Target, a thioredoxin domain-containing protein from Alteromonadaceae: MAVHSAHAQENSKPAQMPDWVLYKQDGTLVKSSDYTGKPLILHFWATWCPYCKRLQPGLDAIQKKYSEKGLHVLAVSLKEESGAKPQSELESRGLSLQTLVNGESLGIDQLNIDGTPTTLFIGPDGKILGSTMQSDPQDPKWEAVANYLIGLQDEKSD

Starting design, a 66-residue minibinder: QPPPEYYRKWARFFREIYERRYRREKLSLEEFVDRRMERFPGMFGTPEEAEEMKRYLYRYFRELEQ

Co-folded model of the target and the binder:
């Protein structure tokens, strides 16, 4: 059990991902249980966030490079204006990254994110292993975290 | 450079988080902004971009306090 000592003046994120239900732009339902046993990079963003857009090609590349090894990368948009089309926006930029929509309850209310981009690193057992608000798509942490998360999956398979 | 609407939307979002979670801790909005940017230096791009956002947020919050 992780002990969350008082980090004065700041809310902490929970140690474990909560159960969640969200939707794709087209209305398809997606549940947290769809990711059981899978290492996950969870990226919160908004279509009006240019630093999110700067980061996303890097996350898309990580997904393409590591998906065959079991890594999942999932975006969740939030705080959008009426009529926003987050998945269409990603696709218009040639990205294959999947995004869910209307993530306010999960991101803000349950996970206590403080803004976008916020990217969480989630182990196959659902533990939140870390987070960052880094927007540099070429930061070496992306590759390092991907390899680390995949390694946790491999340990369970052994 | 981010478009002007990005700054306004971020300011509203940041204030909402402050009002929900940090106001009772007797931090001013400006102190809250400083702490978040210190903790998350890459969230607004380069240091120069982050300084521009910080100046905007200070102005925005001072206008709201009046």
């Amino acid at each position: 059990m992780a002990v969350h000592s008082a980090h004065a003046q700041e809310n902490s994120k929970p140690a474990q991902m909560p159960d969640w239900v969200l939707y794709k732009q087209d209305g398809t339902l997606v549940k947290s249980s769809d990711y059981t046993g899978k290492p996950l990079i969870l990226h919160f963003w908004a279509t009006w966030c240019p630093y999110c857009k700067r980061l996303q090609p890097g996350l898309d590349a990580i997904q393409k490079k590591y998906s065959e090894k079991g890594l999942h990368v999932l975006a969740v948009s939030l705080k959008e204006e009426s009529g926003a089309k987050p998945q269409s926006e990603l696709e218009s930029r040639g990205l294959s990254l999947q995004t869910l929509v209307n993530g306010e309850s999960l991101g803000i209310d349950q996970l206590n994110i403080d803004g976008t981009p916020t990217t969480l690193f989630i182990g196959p057992d659902g533990k939140i292993l870390g987070s960052t608000m880094q927007s540099d798509p070429q930061d070496p942490k992306w590759e390092a975290v991907a390899n680390y998360l995949i390694g946790l999956q491999d340990e369970k398979s052994d | 450079q981010p478009p002007p609407e990005y700054y306004r939307k971020w300011a509203r979002f940041f204030r909402e988080i402050y009002e929900r979670r940090y106001r009772r801790e007797k931090l001013s909005l400006e102190e809250f902004v400083d702490r978040r940017m210190e903790r998350f230096p890459g969230m607004f791009g380069t240091p120069e971009e982050a300084e521009e956002m910080k100046r905007y947020l200070y102005r925005y919050f001072r206008e709201l306090e009046q």

The site on the target comprised a largely nonpolar patch (W48, C49, P50, Y51), charged residues nearby (R54, K79, E81), the segment from I108 to P117, and a strand and loop around M133 and S135. The binder's first helix ran past target W48 toward D114, and the loop after its second helix lay against target M133 and S135. Every structure and outcome below reflects a computational prediction of the interface, and none was measured in a laboratory.

## Mutant 1: Y6R and E25K

Binder Y6, in helix 1, rested on target W48, C49, P50 and Y51, while loop residue E25 touched target Q9. This mutant was predicted to bind more weakly than the starting design and was dropped. It could not be placed reliably on the target. A charged arginine may suit that patch less than an aromatic ring, but the two substitutions were not separated.

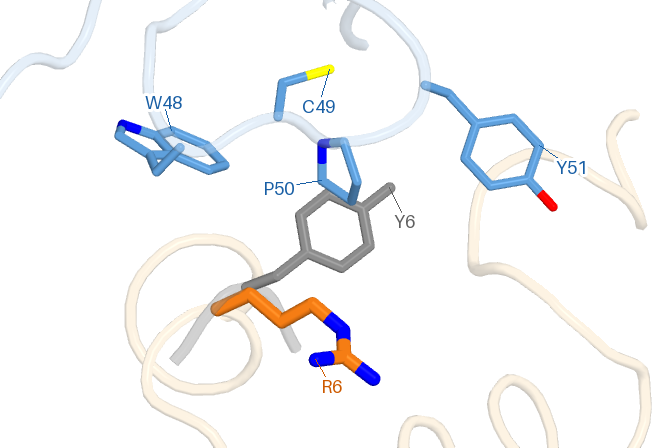
Y6R near target W48, C49, P50 and Y51, with the old side chain in gray, the new one in orange and target residues in blue. Throughout, dashed lines are the polar contacts of just the one model drawn; a bond that most other predictions lack is treated as absent in the text.

## Mutant 2: K9V and E25T

Binder K9, in helix 1, lay along target W48 and formed a salt bridge with target E81; binder E25 touched target Q9. The pair weakened predicted binding, and the binder's position became uncertain. Valine has neither lysine's reach nor its charge, although E25T may also have contributed.

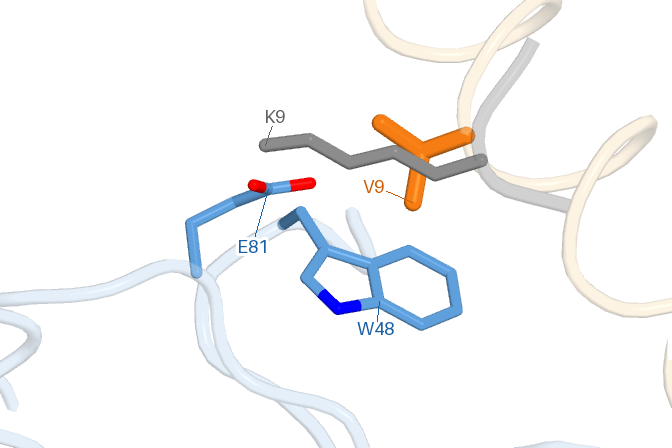
K9V near target W48 and E81.

## Mutant 3: R35E

Binder R35, in helix 2, had no stable contact with the target. R35E was a predicted improvement and became the best design so far. The glutamate only grazed target A6 and H7, while binder G45 gained a backbone hydrogen bond to target S135. The benefit may have been indirect, perhaps through reduced repulsion in an arginine-rich helix.

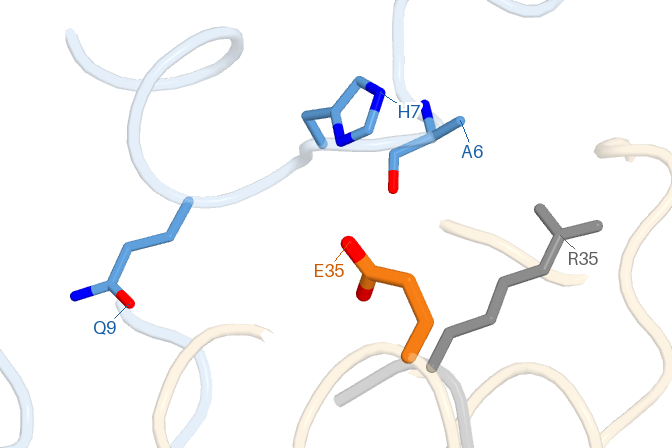
R35E near target A6, H7 and Q9.

## Mutant 4: K9N and F40R

Binder K9 contacted target W48 and E81, and loop residue F40 rested on target M133. The mutant was computed to bind less strongly than the best design so far. N9 retained the W48 contact but replaced the E81 salt bridge with a hydrogen bond. R40 still touched M133 and paired with target D114, but approached the like-charged target K13. Binder R21 and Y22 lost their polar bonds to D114, suggesting that R40 competed with them. Neither substitution was tested alone.

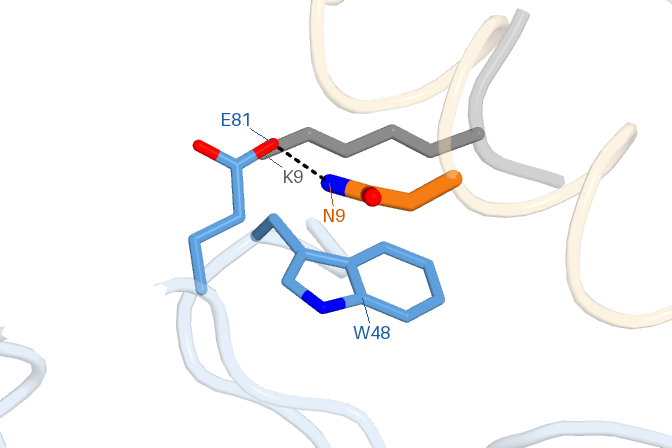
K9N near target W48 and E81.

## Mutant 5: G45P

The backbone of binder loop residue G45 was hydrogen-bonded to target S135. G45P left predicted binding about the same and was not retained. Proline leaned on target Y51 and R54, and the backbone of binder M43 now bonded to S135, while binder E49 lost its salt bridge to R54. In this background, the gains and losses apparently offset each other.

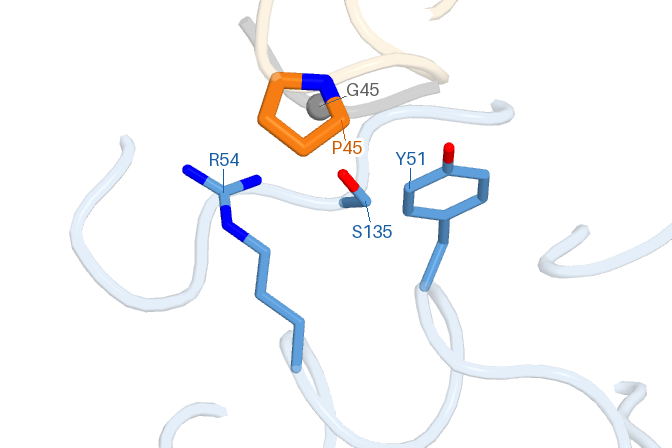
G45P near target Y51, R54 and S135.

## Mutant 6: F44Y

Binder F44, in the same loop, sat against target Y51. F44Y was a predicted setback. The tyrosine only brushed Y51, and binder G45 lost its hydrogen bond to target S135. The position may need a close match in shape and nonpolar character, which even an added hydroxyl could disturb.

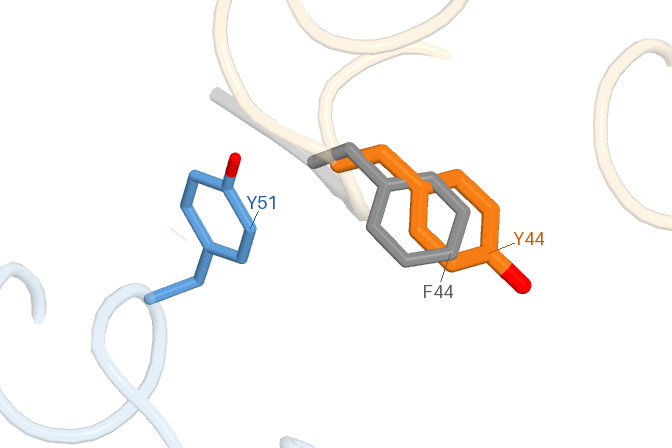
F44Y near target Y51.

## Mutant 7: E49R

Binder E49, in helix 3, touched target Y51 and formed a salt bridge with target R54. This mutant was expected to bind more weakly than the best design so far, and no dependable binding mode emerged. Reversing the charge probably turned attraction to R54 into repulsion.

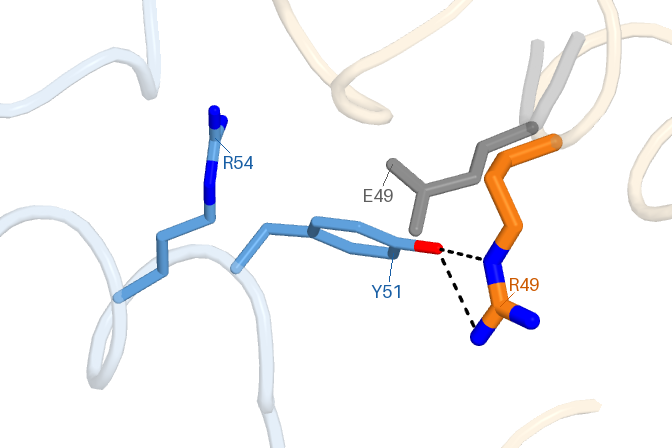
E49R near target Y51 and R54.

## Mutant 8: E16S

Binder E16, in helix 1, formed a salt bridge with target K79. E16S greatly weakened predicted binding and left the placement unresolved. Serine is short, uncharged and less favorable in helices, so it may have cost both the salt bridge and some helical stability.

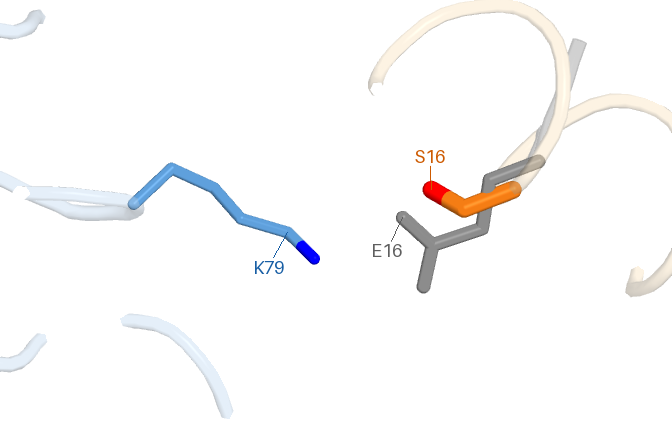
E16S near target K79.

## Mutant 9: P2L

Binder P2, in the N-terminal loop, touched target P50 and Y51. P2L was predicted to be a neutral change and was not kept. Leucine contacted target P50 and K53. Binder Y6 moved from target C49, P50 and Y51 toward K53, while binder Y7 reached P50 and binder W10 reached C49. This end of the binder seemed able to trade one packing arrangement for another.

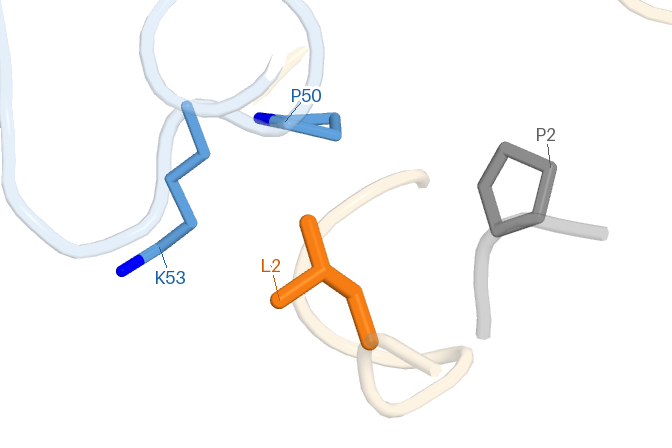
P2L near target P50 and K53, with the old binder superimposed on the new pose.

## Mutant 10: F44V

Valine replaced binder F44, whose ring lay against target Y51. The mutant was modelled as binding more weakly than the best design so far, with no well-defined position on the target. Valine is nonpolar but probably too short to fill the same space. Together with F44Y, this suggested a specific preference for phenylalanine's shape.

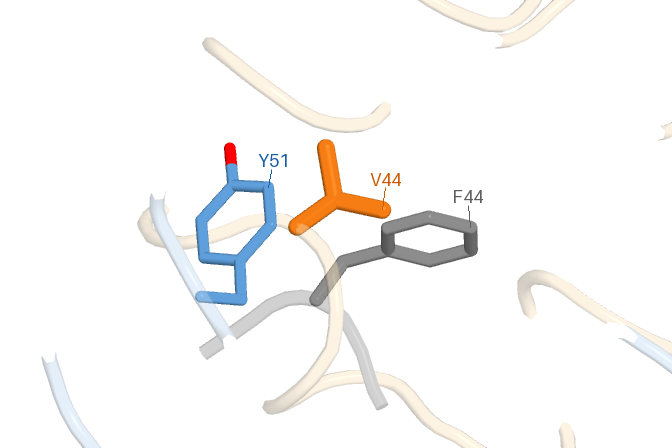
F44V near target Y51.

## Mutant 11: R21L

Binder R21, in helix 1, hydrogen-bonded to the target backbone at I108, N112 and I113, made further contact with N112, and formed a salt bridge with target D114. R21L reduced predicted binding, and the complex could not be modelled reliably. Leucine offers neither side-chain hydrogen-bond donors nor positive charge, both of which this target loop appeared to favor.

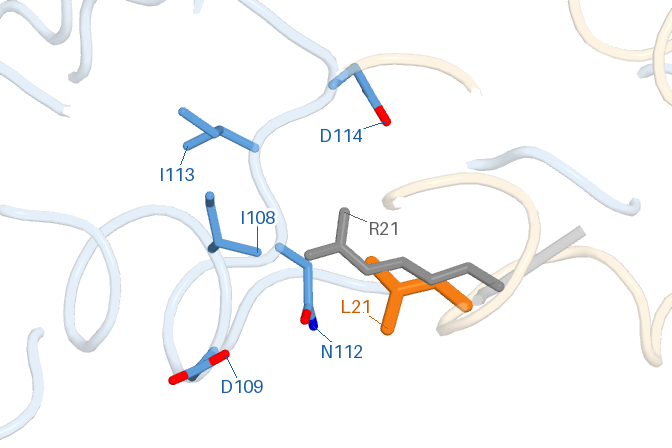
R21L near target I108, D109, N112, I113 and D114.

## Mutant 12: K9N and L27I

Binder K9 contacted target W48 and E81, whereas loop residue L27 had no persistent target contact. The combination was a predicted setback. N9 again touched W48 and hydrogen-bonded to E81, which gained a salt bridge from binder R8, and I27 stayed off the interface. Hydrogen bonds from binder Y22 to target D114 and from binder G42 to target S135 were lost. Asparagine may be a poor stand-in for lysine here, but L27I could share responsibility.

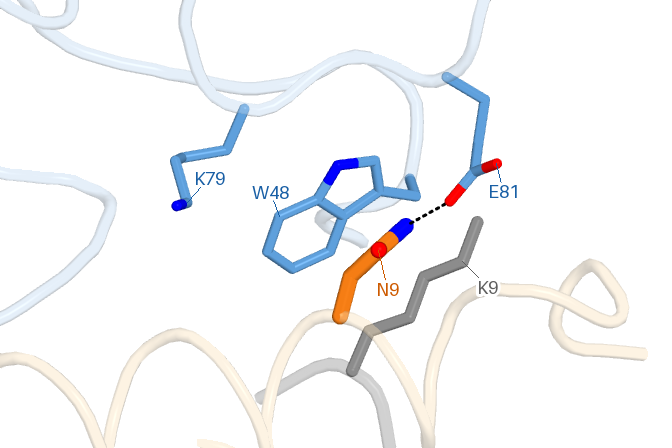
K9N near target W48, K79 and E81.

## Mutant 13: R36L and M43A

Binder R36, in helix 2, lay against target D114 and formed a salt bridge with it, while loop residue M43 touched target M133. This mutant was predicted to bind more strongly and became the best design so far. L36 contacted both D114 and M133, and A43 kept the M133 contact while its backbone hydrogen-bonded to target S135. Binder W10 also gained contacts with target C49 and P50, as binder Y6 lost C49 and Y51. A smaller residue in the loop, with leucine nearby, may have allowed a closer fit around M133, although their separate contributions remained unknown.

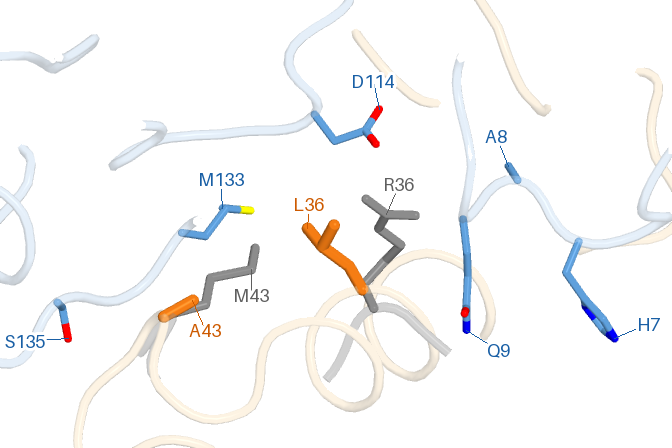
M43A and R36L near target H7, A8, Q9, D114, M133 and S135.

## Mutant 14: K9N and F40R

This pair was revisited in the background carrying L36 and A43, where binder K9 still contacted target W48 and E81, and binder F40 touched target M133. It sharply weakened predicted binding, and no trustworthy arrangement was found. Exchanging both a salt-bridging lysine and a nonpolar ring was thus unfavorable in either background, with the larger penalty here.

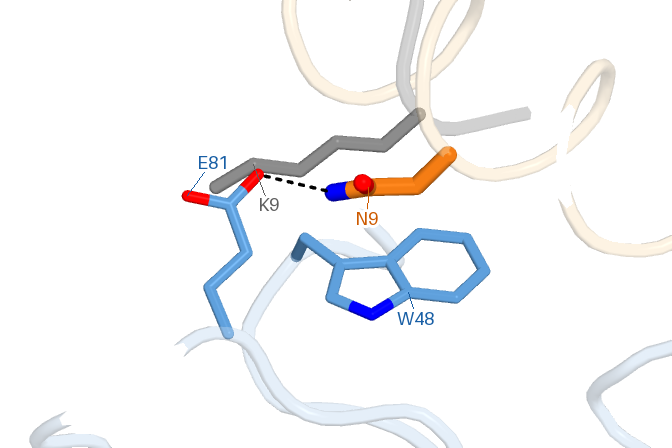
K9N near target W48 and E81.

## Mutant 15: G45P

Proline was also retried at binder G45, whose backbone still bonded to target S135. The result was a large predicted setback, with the binder's placement left in doubt. Proline restricts the backbone and lacks an amide hydrogen. Since it had been neutral before R36L and M43A, the refitted loop may have lost the freedom to accommodate it.

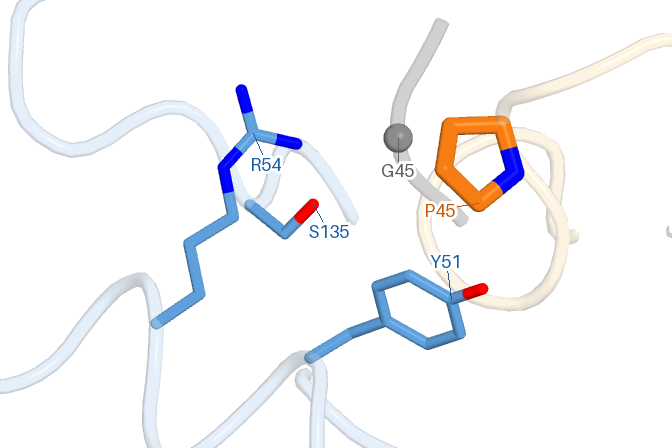
G45P near target Y51, R54 and S135.

## Mutant 16: E5R and F40R

Binder E5, in helix 1, made no lasting target contact, and binder F40 rested on target M133. The mutant was computed to bind far more weakly than the best design so far and could not be positioned reliably. Every mutant containing F40R had fared worse, consistent with a nonpolar preference beside M133, but each also carried another substitution.

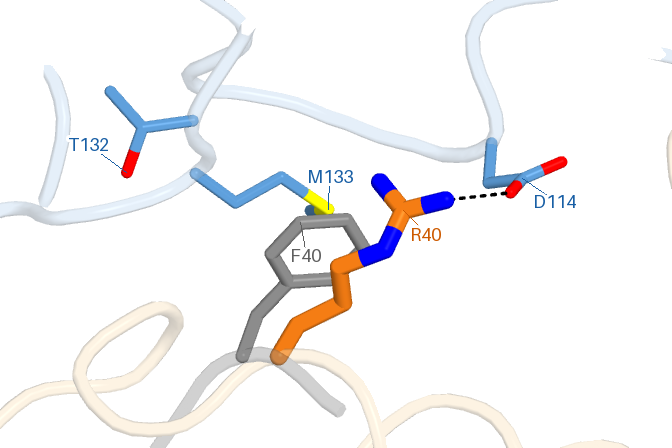
F40R near target D114, T132 and M133.

## Mutant 17: W10H

Binder W10, in helix 1, contacted target W48, C49, P50, Y51 and T116. W10H greatly strengthened predicted binding and became the best design so far. Histidine retained W48, C49 and Y51, and binder F44 gained contact with target M133. Binder P2, F13 and Y22 lost contact with target P50, W48 and A8, respectively. The smaller, more polar ring may have let the binder seat better, but the contacts alone did not explain so large a gain.

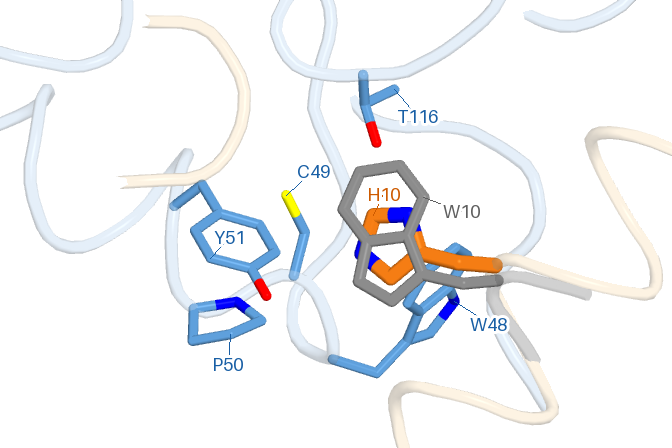
W10H near target W48, C49, P50, Y51 and T116.

## Mutant 18: L27I

Binder loop residue L27 now made marginal contact with target H7. L27I was a predicted setback. Isoleucine had no consistent target contact; binder P2 regained target P50, but binder H10 lost target Y51 and binder F44 lost target M133. Branching closer to the backbone may have shifted the loop and affected the interface indirectly.

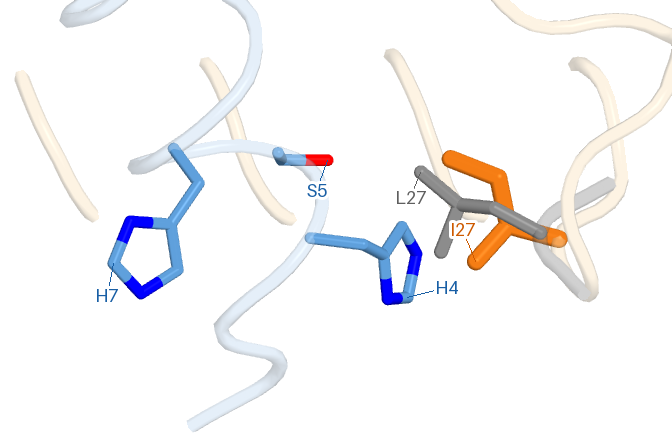
L27I near target H4, S5 and H7.

## Final design and target preferences

The best design overall was mutant 17, which combined W10H, R35E, R36L and M43A. It was predicted to bind far more strongly than the starting design, and its interface was modelled with confidence.

Final sequence: QPPPEYYRKHARFFREIYERRYRREKLSLEEFVDELMERFPGAFGTPEEAEEMKRYLYRYFRELEQ

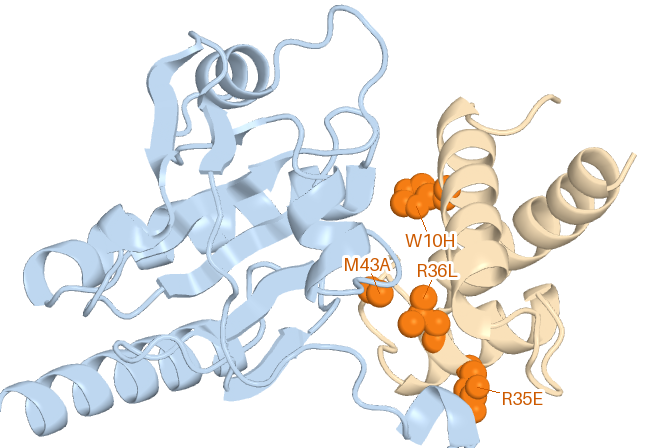
The whole final complex, with the target in pale blue, the binder in pale orange and side chains that differ from the start as orange spheres.

The predictions favored rings against the target's W48 to Y51 patch: tyrosine at binder position 6, histidine rather than tryptophan at 10, and phenylalanine at 44. Binder F13, never varied, lay against target L78, K79, I108, I113 and G115. Around target M133 and S135, they favored nonpolar L36 and F40 with a small A43 and a flexible G45, in a loop that hydrogen-bonded to S135 through its backbone.

They also favored complementary charges, with binder E16 facing target K79, binder E49 facing target R54, and binder R21 engaging target D114 and the neighboring backbone. Binder K9 facing target E81 fitted this pattern, although it was never changed alone, and binder R20, which paired with target D109, was untested. Glutamate was preferred to arginine at the peripheral binder position 35.

The predictions argued against removing or reversing the charges at binder positions 16, 21 and 49, tyrosine or valine at 44, isoleucine at 27, and proline at 45 once L36 and A43 were present. Arginine at 6 or 40 was also disfavored, on the weaker evidence of paired substitutions.